# Editing an antibody against an ANTAR domain-containing protein

The target is an ANTAR domain-containing protein from Aurantimonas, possibly just one domain of it. Its site is mostly helical, with an alanine-rich stretch, charged side chains and adjoining loops.

Target sequence: MDQIQTQALEAVARASAAGSLLIVRQTAARIATANGISSEEHIDELARIIIGEGGRLGVAMEPGLREAIERLKSEGGGSSVAL

Starting antibody Fv: VH: QVQLQQSDAELVKPGASVKISCKASGYTFTSHQTHWAKQKPEQGLEWIGYILPLNGNTKYNEKFKGKATLTADKSSSTAYMQLNSLTSEDSAVYFCKRGLLGHWGQGTTLTVSS VL: DIQMTQSPASLSVSVGETVTITCRASENIGNYLAWYQQKQGKSPQLLVYAASNLADGVPSRFSGSGSGTQYSLKINSLQSEDFGSYYCQHLRIEPFTFGGGTRLEIK

A model of the two together, with the target as the first chain:
């Protein structure tokens, strides 16, 4: 399990436990900063990982950006995505 | 403030069906998966499945397919689990939960007795 | 399905002692693990998520650790309110199976 996957799990699991809304793009950016990642393409991949984890743990999510909303519509399955 | 209020204990005969309710309050019911778990005193906890009320999507532990049916009523913020063809093996406490890690309901005791 | 082997099944201890409960997964679960406490006649309550993160309101005498297939819950300086049952659950892939539980009793 790599560091990024673990950090995504921790963020999503925290939101699941608290019943709070997970803001996908901001969470991805925070994890990216923690790992020295600044590429938009890598941040987008982090967002997809977070969406996947959110679906698995049943967490309510908000995309955070217009472009991220469009990707979530094309990829989101068994999870709620607000907006 | 988060509450998951489950229906009262049930005493039923073998072969019957039962529908357990889970009324949610204090959160946005439609946006969170509702999960269900079974607990028998000597066999511990088992995950049954979930429903996402927003779109009705379900997922089941294969062990419970055909036994359990999960539904939700968005207008009343209530999730339901129906258990069919009851046997003594279905006697247990059943819990609903907000999400996989979230708040648990108080439990509903089901007793299947002839 | 991923099997979760939890040990010990029961343990008699005194207030003030340190307790360690373990869960072994049949395959790598990559920190996808939660710990619950259940008091007699009550619903389970989340103690730890993602292997090592304490849920809100959980006393710092609880800690979770481990990786891969081996995980532990440690209770330092046991208090009278800590007696009850403890369960692990993996969160890796459906079905999300539980360990068999550990009953913690007063010696």
């Amino acid at each position: 399990m790599d560091q990024i996957q673990t950090q995504a799990l921790e963020a999503v699991a925290r939101a699941s436990a608290a019943g709070s809304l997970l803001i996908v793009r901001q969470t991805a950016a925070r994890i990216a900063t923690a790992n020295g990642i600044s590429s938009e393409e890598h941040i987008d991949e982090l967002a997809r990982i977070i969406i996947g984890e959110g679906g698995r743990l049943g967490v309510a999510m908000e995309p955070g950006l217009r472009e991220a909303i469009e990707r979530l519509k094309s990829e989101g399955g068994g999870s709620s995505v607000a907006l | 403030q988060v509450q998951l209020q489950q229906s009262d204990a049930e005493l039923v005969k073998p072969g019957a069906s039962v529908k357990i309710s889970c009324k949610a309050s204090g959160y946005t019911f439609t946006s969170h998966q509702t999960h269900w778990a079974k607990q028998k005193p000597e066999q511990g906890l088992e995950w049954i499945g979930y429903i996402l009320p927003l779109n009705g999507n379900t997922k089941y532990n294969e062990k419970f397919k055909g036994k359990a049916t999960l539904t939700a009523d968005k207008s009343s913020s209530t999730a339901y689990m129906q258990l069919n063809s009851l046997t003594s093996e279905d006697s247990a406490v059943y819990f609903c939960k907000r999400g996989l890690l979230g708040h648990w309901g108080q439990g509903t005791t089901l007793t299947v007795s002839s | 399905d991923i099997q979760m082997t939890q040990s010990p099944a029961s343990l008699s201890v005194s207030v003030g002692e340190t307790v360690t409960i373990t869960c072994r997964a049949s395959e790598n679960i990559g920190n996808y693990l939660a710990w619950y406490q259940q008091k007699q006649g009550k619903s389970p309550q989340l103690l730890v998520y993602a292997a090592s993160n304490l849920a809100d309101g959980v006393p710092s005498r609880f800690s979770g650790s481990g990786s891969g297939t081996q995980y532990s819950l440690k209770i330092n300086s046991l208090q009278s309110e800590d007696f009850g049952s403890y369960y692990c659950q993996h969160l890796r892939i459906e079905p999300f199976t539980f360990g068999g539980g550990t009953r913690l009793e007063i010696k």

The prefixes H: and L: mark the antibody's heavy and light chains, each numbered sequentially, while target residues have no prefix. Each design edits the parent sequence, the best one so far. All structures and binding outcomes here are computational estimates, and none has been measured.

## H:leucine 52 to isoleucine, L:tyrosine 49 to histidine

H:Leu52 has no lasting target contact, while the framework residue L:Tyr49 rests against Ala13 and Arg14 and hydrogen-bonds to Arg14. What is the likely effect of isoleucine and histidine here?

Likely a large loss in binding. No reliable complex emerges, perhaps because the smaller histidine covers the helix poorly, though either edit could be responsible.

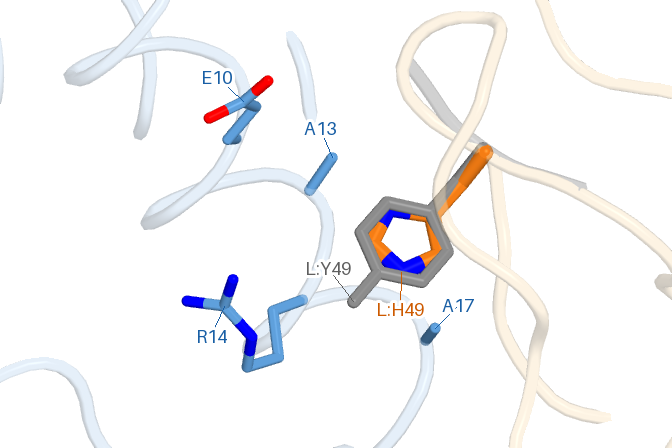
L:tyrosine 49 to histidine is overlaid on the parent pose near Ala13 and Arg14, with the old side chain gray, the new orange and target residues blue. Dashes in these pictures mark polar contacts in a single prediction; a bond that most other predictions lack is treated as absent in the text.

## L:asparagine 31 to alanine, L:leucine 91 to alanine

L:Asn31 grazes Thr6 and Leu9, and L:Leu91 just reaches Arg56. With alanine at both, would the complex be more or less stable?

Much less stable, by prediction, with no dependable placement on the target. Such faint contacts hardly explain this, although the side chains may support their own loops.

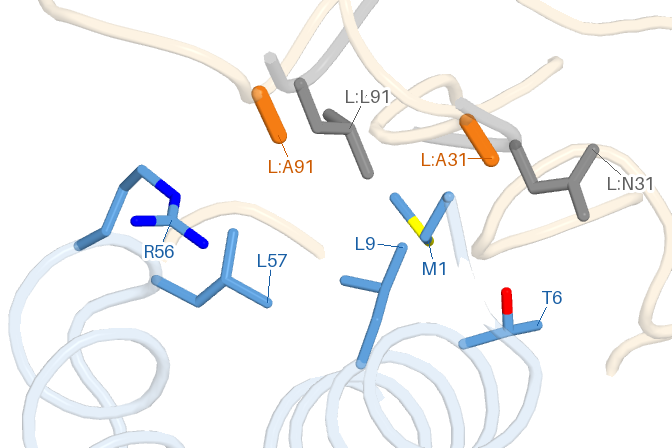
L:asparagine 31 to alanine and L:leucine 91 to alanine appear with Thr6, Leu9 and Arg56.

## H:leucine 52 to glutamate, L:tyrosine 49 to leucine

Glutamate puts a charge at the unengaged H:Leu52, and leucine replaces the L:Tyr49 ring lying on Ala13 and Arg14. How would binding shift?

It would likely weaken sharply, and the antibody's position becomes uncertain. As with histidine, losing tyrosine's broad face may matter, but H:Leu52 changes both times too.

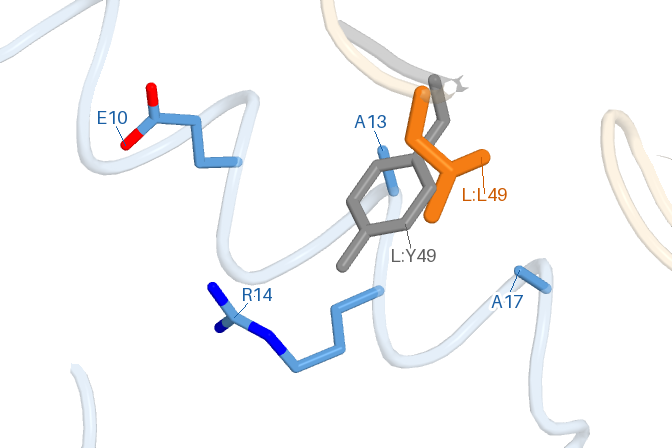
L:tyrosine 49 to leucine is overlaid on the parent pose beside Ala13 and Arg14.

## H:glycine 99 to asparagine, H:glycine 102 to glutamate

In CDR-H3, H:Gly99 makes no consistent contact, and H:Gly102 skims Ser16 and Ala17. How does a design with side chains at both compare with the parent sequence?

It probably underperforms by a wide margin, yielding no trustworthy pose. A carboxylate may be costly to bury beside Ala17, or the loop may need glycine's flexibility.

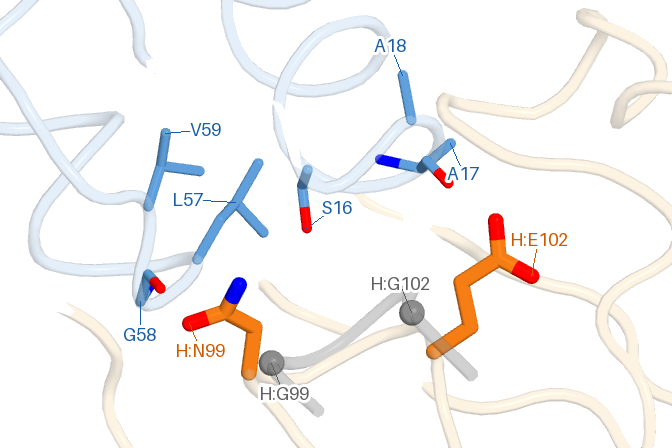
H:glycine 99 to asparagine and H:glycine 102 to glutamate appear with Ser16, Ala17 and Leu57.

## H:serine 31 to aspartate, H:leucine 100 to tyrosine

H:Ser31 brushes Ala60, and H:Leu100 sits against Leu57. Is the edited antibody a tighter or a looser binder than the parent sequence?

Far looser, the prediction says, with no clear binding arrangement. Tyrosine may crowd the meeting of two leucines, though the new charge could also contribute.

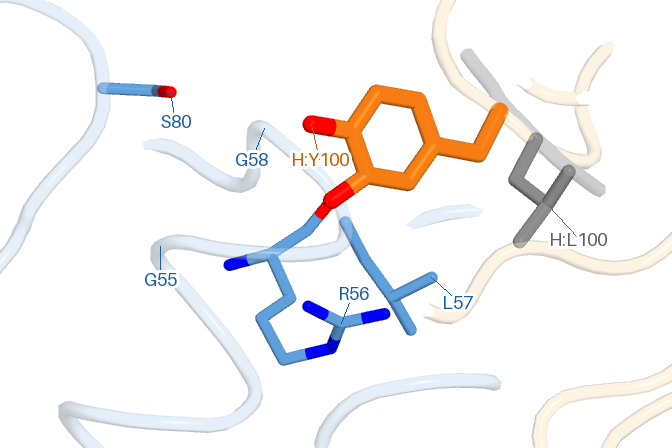
H:leucine 100 to tyrosine is shown with Arg56, Leu57 and Gly58.

## L:asparagine 53 to lysine, L:arginine 92 to aspartate

L:Asn53 lies against Glu10, and the backbone of L:Arg92 hydrogen-bonds to Arg56. Does offering each target residue an opposite charge help or hurt?

It is predicted to hurt badly. The complex is too uncertain to show either salt bridge. Charges pay to shed water, and these may lack the geometry to recover that cost.

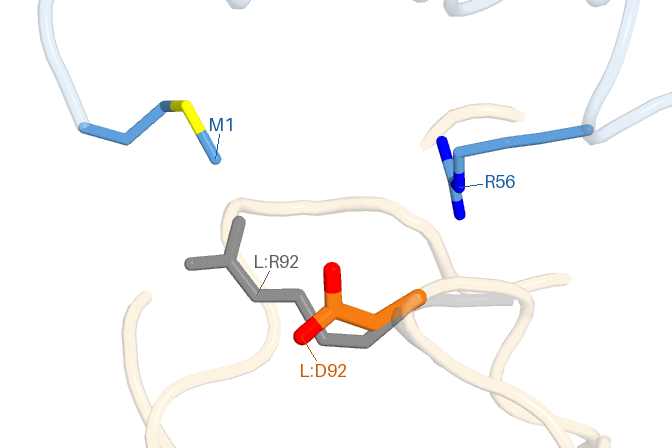
L:arginine 92 to aspartate is overlaid on the parent pose near Arg56.

## L:tyrosine 49 to phenylalanine, L:alanine 50 to leucine

L:Tyr49 hydrogen-bonds to Arg14, and L:Ala50 nestles against Leu9 and Glu10. What is the likely effect of removing the hydroxyl and enlarging its neighbor?

Likely a steep loss in binding, with no settled pose. Phenylalanine keeps the ring, so the missing hydroxyl or crowding by leucine are plausible causes.

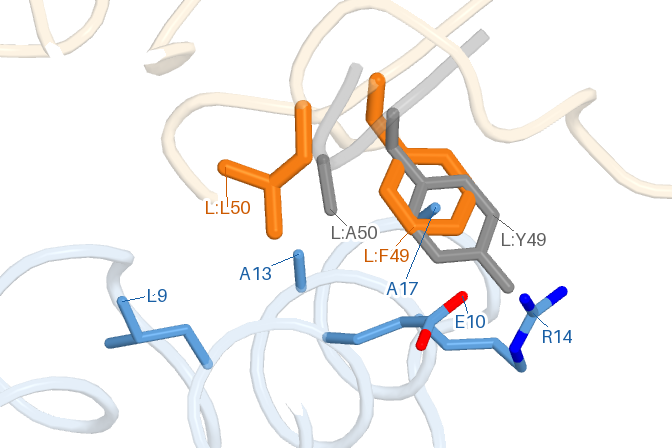
L:tyrosine 49 to phenylalanine and L:alanine 50 to leucine appear with Leu9, Glu10 and Arg14.

## H:tyrosine 50 to tryptophan, L:arginine 92 to tyrosine

H:Tyr50 has no regular target partner, and L:Arg92 holds Arg56 through a backbone hydrogen bond. Would these aromatic replacements make the complex more or less stable?

Far less stable, as modelled, and its contacts cannot be read reliably. The bulkier tryptophan might disturb neighboring loops, but this design cannot separate the edits.

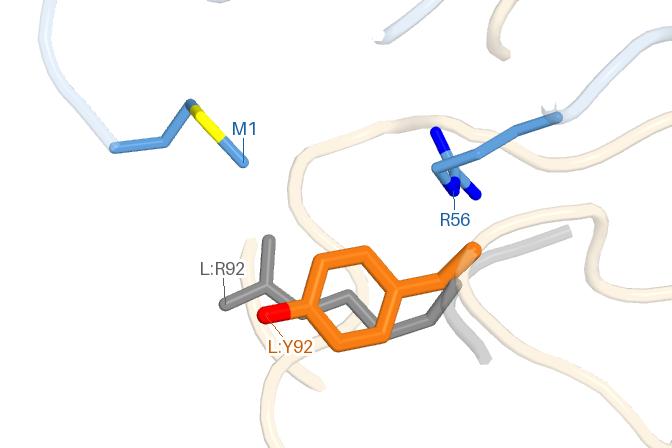
L:arginine 92 to tyrosine is overlaid on the parent pose beside Met1 and Arg56.

## H:glycine 99 to asparagine, L:arginine 92 to tyrosine

H:Gly99 lacks a steady partner, while the L:Arg92 backbone bonds to Arg56. How would binding shift with these previously tried edits combined?

It would probably strengthen greatly, and this design becomes the parent sequence. H:Asn99 fits against Ser16 and hydrogen-bonds to its backbone, a natural job for a small amide. L:Tyr92 keeps the backbone bond and also leans on Arg56. Elsewhere, H:Arg98 gains a bond to the Ala18 backbone, and L:Tyr32 loses one to Gln5.

The added contacts plausibly explain the gain. The earlier losses with these edits may stem from H:Glu102 and H:Trp50, or the present edits may need each other.

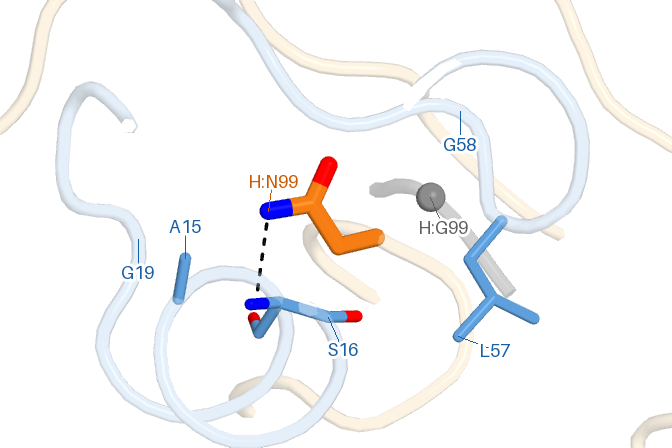
H:glycine 99 to asparagine is shown with Ala15, Ser16 and Gly19.

## H:serine 31 to tryptophan, L:isoleucine 93 to glycine

The H:Ser31 backbone now hydrogen-bonds to Ser80, while L:Ile93 makes no lasting contact. How do tryptophan and glycine compare with the parent sequence?

They probably outperform it, and both are carried forward. H:Trp31 settles onto Leu21 and Leu72, L:Gly93 stays unengaged, and L:Tyr92 stops leaning on Arg56. Covering nonpolar leucines with a broad ring is the likeliest benefit, though glycine may contribute.

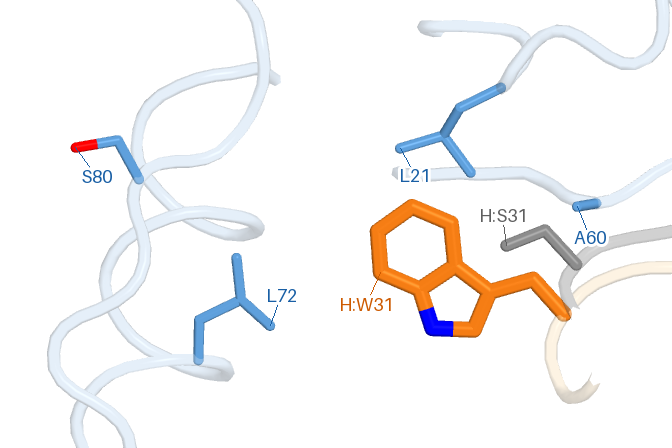
H:serine 31 to tryptophan is shown with Leu21, Leu72 and Ser80.

## L:tyrosine 32 to aspartate, L:aspartate 56 to glutamate

In this parent sequence, L:Tyr32 contacts Leu9, Glu53, Arg56 and Leu57 and hydrogen-bonds to Glu53 and, once again, Gln5. L:Asp56 has no consistent partner. Is the edited antibody a tighter or a looser binder?

It is expected to be much looser, and no credible pose forms. Aspartate probably forfeits the ring's packing and repels Glu53, making it a likelier cause than the conservative glutamate edit.

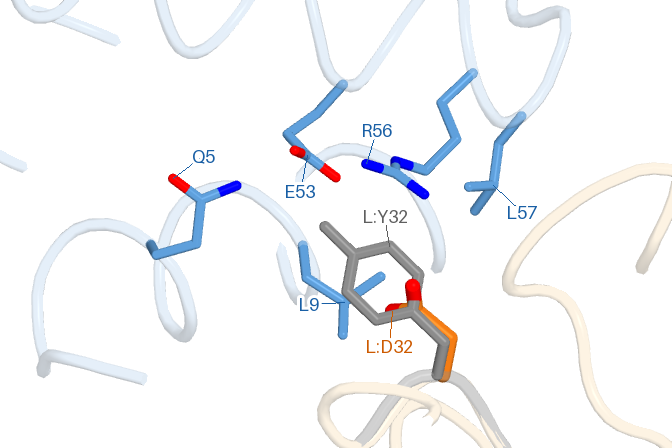
L:tyrosine 32 to aspartate is overlaid on the parent pose among Leu9, Glu53, Arg56 and Leu57.

## L:asparagine 31 to tryptophan, L:asparagine 53 to lysine

L:Asn31 lightly meets Thr6 and Leu9, and L:Asn53 rests on Glu10. Do larger side chains here help or hurt?

They likely hurt a great deal, leaving the binding mode unresolved. Both positions have now featured in two losses, so asparagine may suit this helix face, but neither is edited alone.

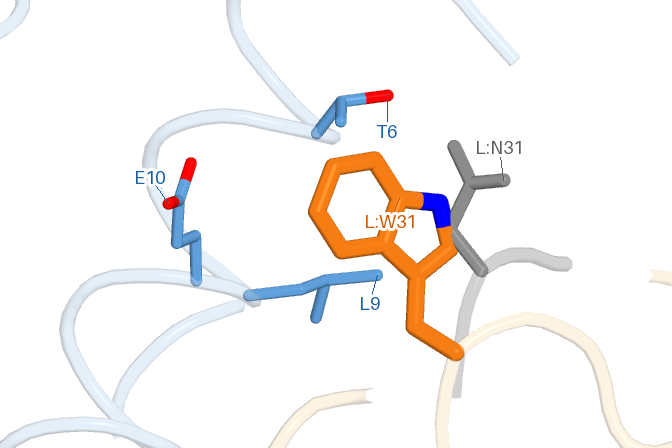
L:asparagine 31 to tryptophan is shown with Thr6, Leu9 and Glu10.

## H:histidine 32 to tyrosine, H:asparagine 99 to glycine

H:His32 lies on Gly19 and Ser20 and bonds to the Gly19 backbone, much as H:Asn99 does with Ser16. What is the likely effect of replacing both?

Likely a major loss in binding, without a convincing complex. Glycine removes the amide and tyrosine may not fit histidine's place, so both holds on the target backbone could be lost.

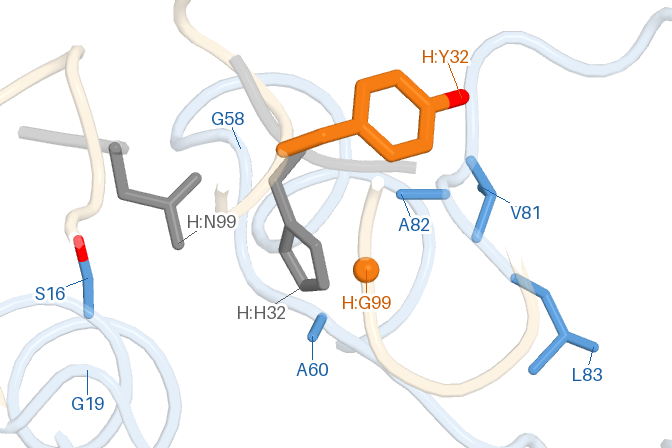
H:histidine 32 to tyrosine and H:asparagine 99 to glycine appear with Ser16, Gly19 and Ala60.

## H:glycine 26 to lysine, L:glycine 93 to proline

Neither H:Gly26 in CDR-H1 nor L:Gly93 in CDR-L3 steadily touches the target. With lysine and proline, would the complex be more or less stable?

More stable, by prediction, so this becomes the parent sequence. Neither new residue engages the target, but H:Thr28 gains a hydrogen bond to Ser79, which H:Trp31 now touches too. L:Tyr32 gains a bond to Arg56 as L:Tyr92 loses its backbone bond there. The effect seems indirect: replacing flexible glycines may steady or reposition the loops.

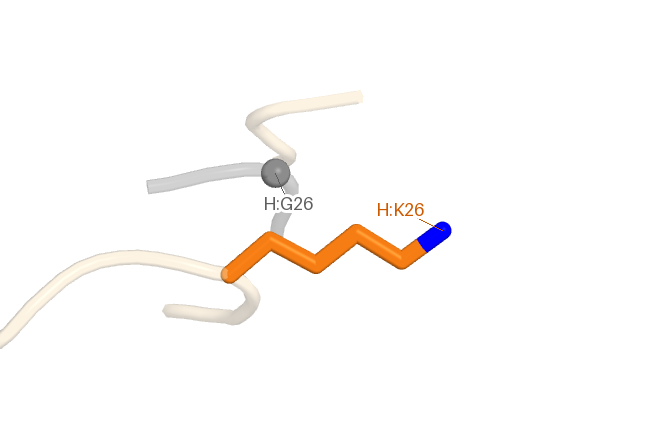
H:glycine 26 to lysine is shown, with no target residue near enough to draw.

## H:threonine 28 to leucine, H:leucine 100 to phenylalanine

H:Thr28 hydrogen-bonds to Ser79, and H:Leu100 now only grazes Ser16 and Leu57. How would binding shift with larger, nonpolar replacements?

It would likely weaken severely, and the pose becomes unreliable. Leucine lacks threonine's hydroxyl, and phenylalanine, like tyrosine earlier, may be too bulky beside Leu57.

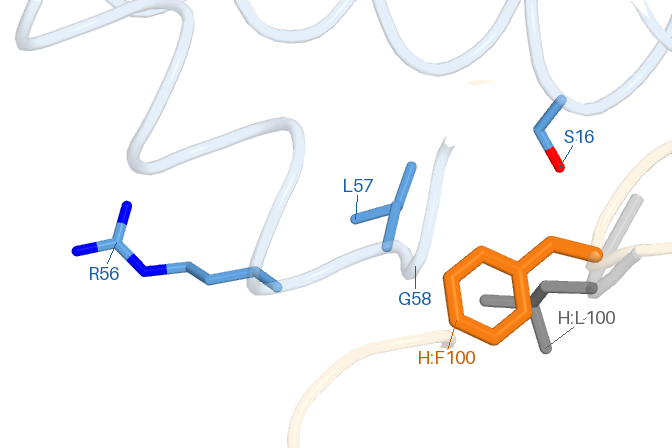
H:leucine 100 to phenylalanine is overlaid on the parent pose near Ser16 and Leu57.

## L:aspartate 56 to lysine, L:glutamate 94 to glutamine

L:Asp56 now brushes Arg14, and L:Glu94 has no regular contact. How does a design without these negative charges compare with the parent sequence?

It probably matches it, and the edits are not kept. Neither new residue holds the target, and H:His32 loses contact with Ser20. These positions seem too peripheral for their charges to matter much.

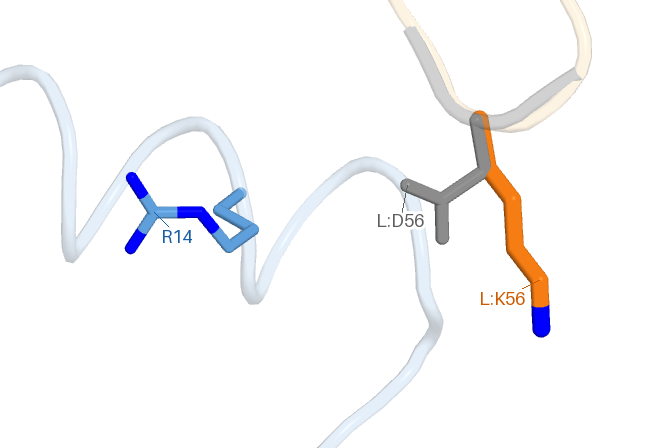
L:aspartate 56 to lysine is shown with Arg14.

## What this target wants from a binder

The best design carries H:Lys26, H:Trp31, H:Asn99, L:Tyr92 and L:Pro93, and is predicted to bind far better than the starting antibody.

Final sequence: VH: QVQLQQSDAELVKPGASVKISCKASKYTFTWHQTHWAKQKPEQGLEWIGYILPLNGNTKYNEKFKGKATLTADKSSSTAYMQLNSLTSEDSAVYFCKRNLLGHWGQGTTLTVSS VL: DIQMTQSPASLSVSVGETVTITCRASENIGNYLAWYQQKQGKSPQLLVYAASNLADGVPSRFSGSGSGTQYSLKINSLQSEDFGSYYCQHLYPEPFTFGGGTRLEIK

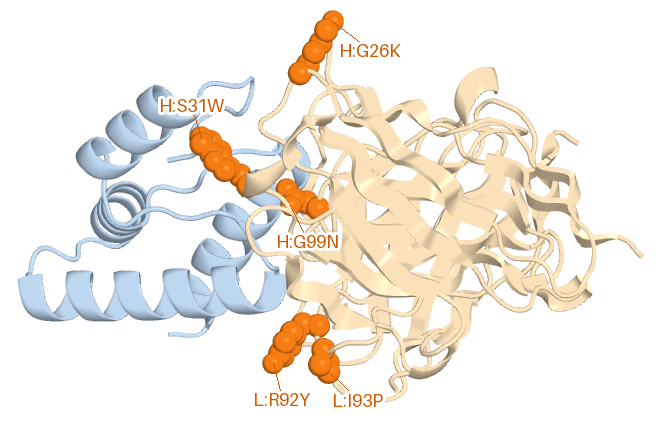
The whole final complex shows the target in pale blue and the antibody in pale orange, with side chains that differ from the start as orange spheres.

The predictions favor a heavy chain that hydrogen-bonds to the target backbone from Ser16 to Gly19 through the polar side chains of H:Asn99, H:Arg98 and H:His32. Alongside them, nonpolar H:Leu101 covers Ala13, Ser16 and Ala17. A large aromatic, H:Trp31, spans Leu21, Arg71, Leu72, Glu75 and Ser79, with the small polar H:Thr28 bonding to Ser79.

On the light chain, they favor tyrosines: L:Tyr32 among Leu9, Glu53, Arg56 and Leu57, L:Tyr49 across Glu10, Ala13 and Arg14, and L:Tyr92 back against Arg56. Small L:Ala50 and neutral, hydrogen-bonding L:Asn53 suit the surface around Glu10. Less flexible loop residues outside the interface may also help.

Because the edits come in pairs, each warning is an inference. The predictions favor keeping those tyrosines and avoiding aromatics in place of H:Leu100, extra bulk at L:Ala50, an acid at H:Gly102, and charges added simply to oppose Glu10 or Arg56.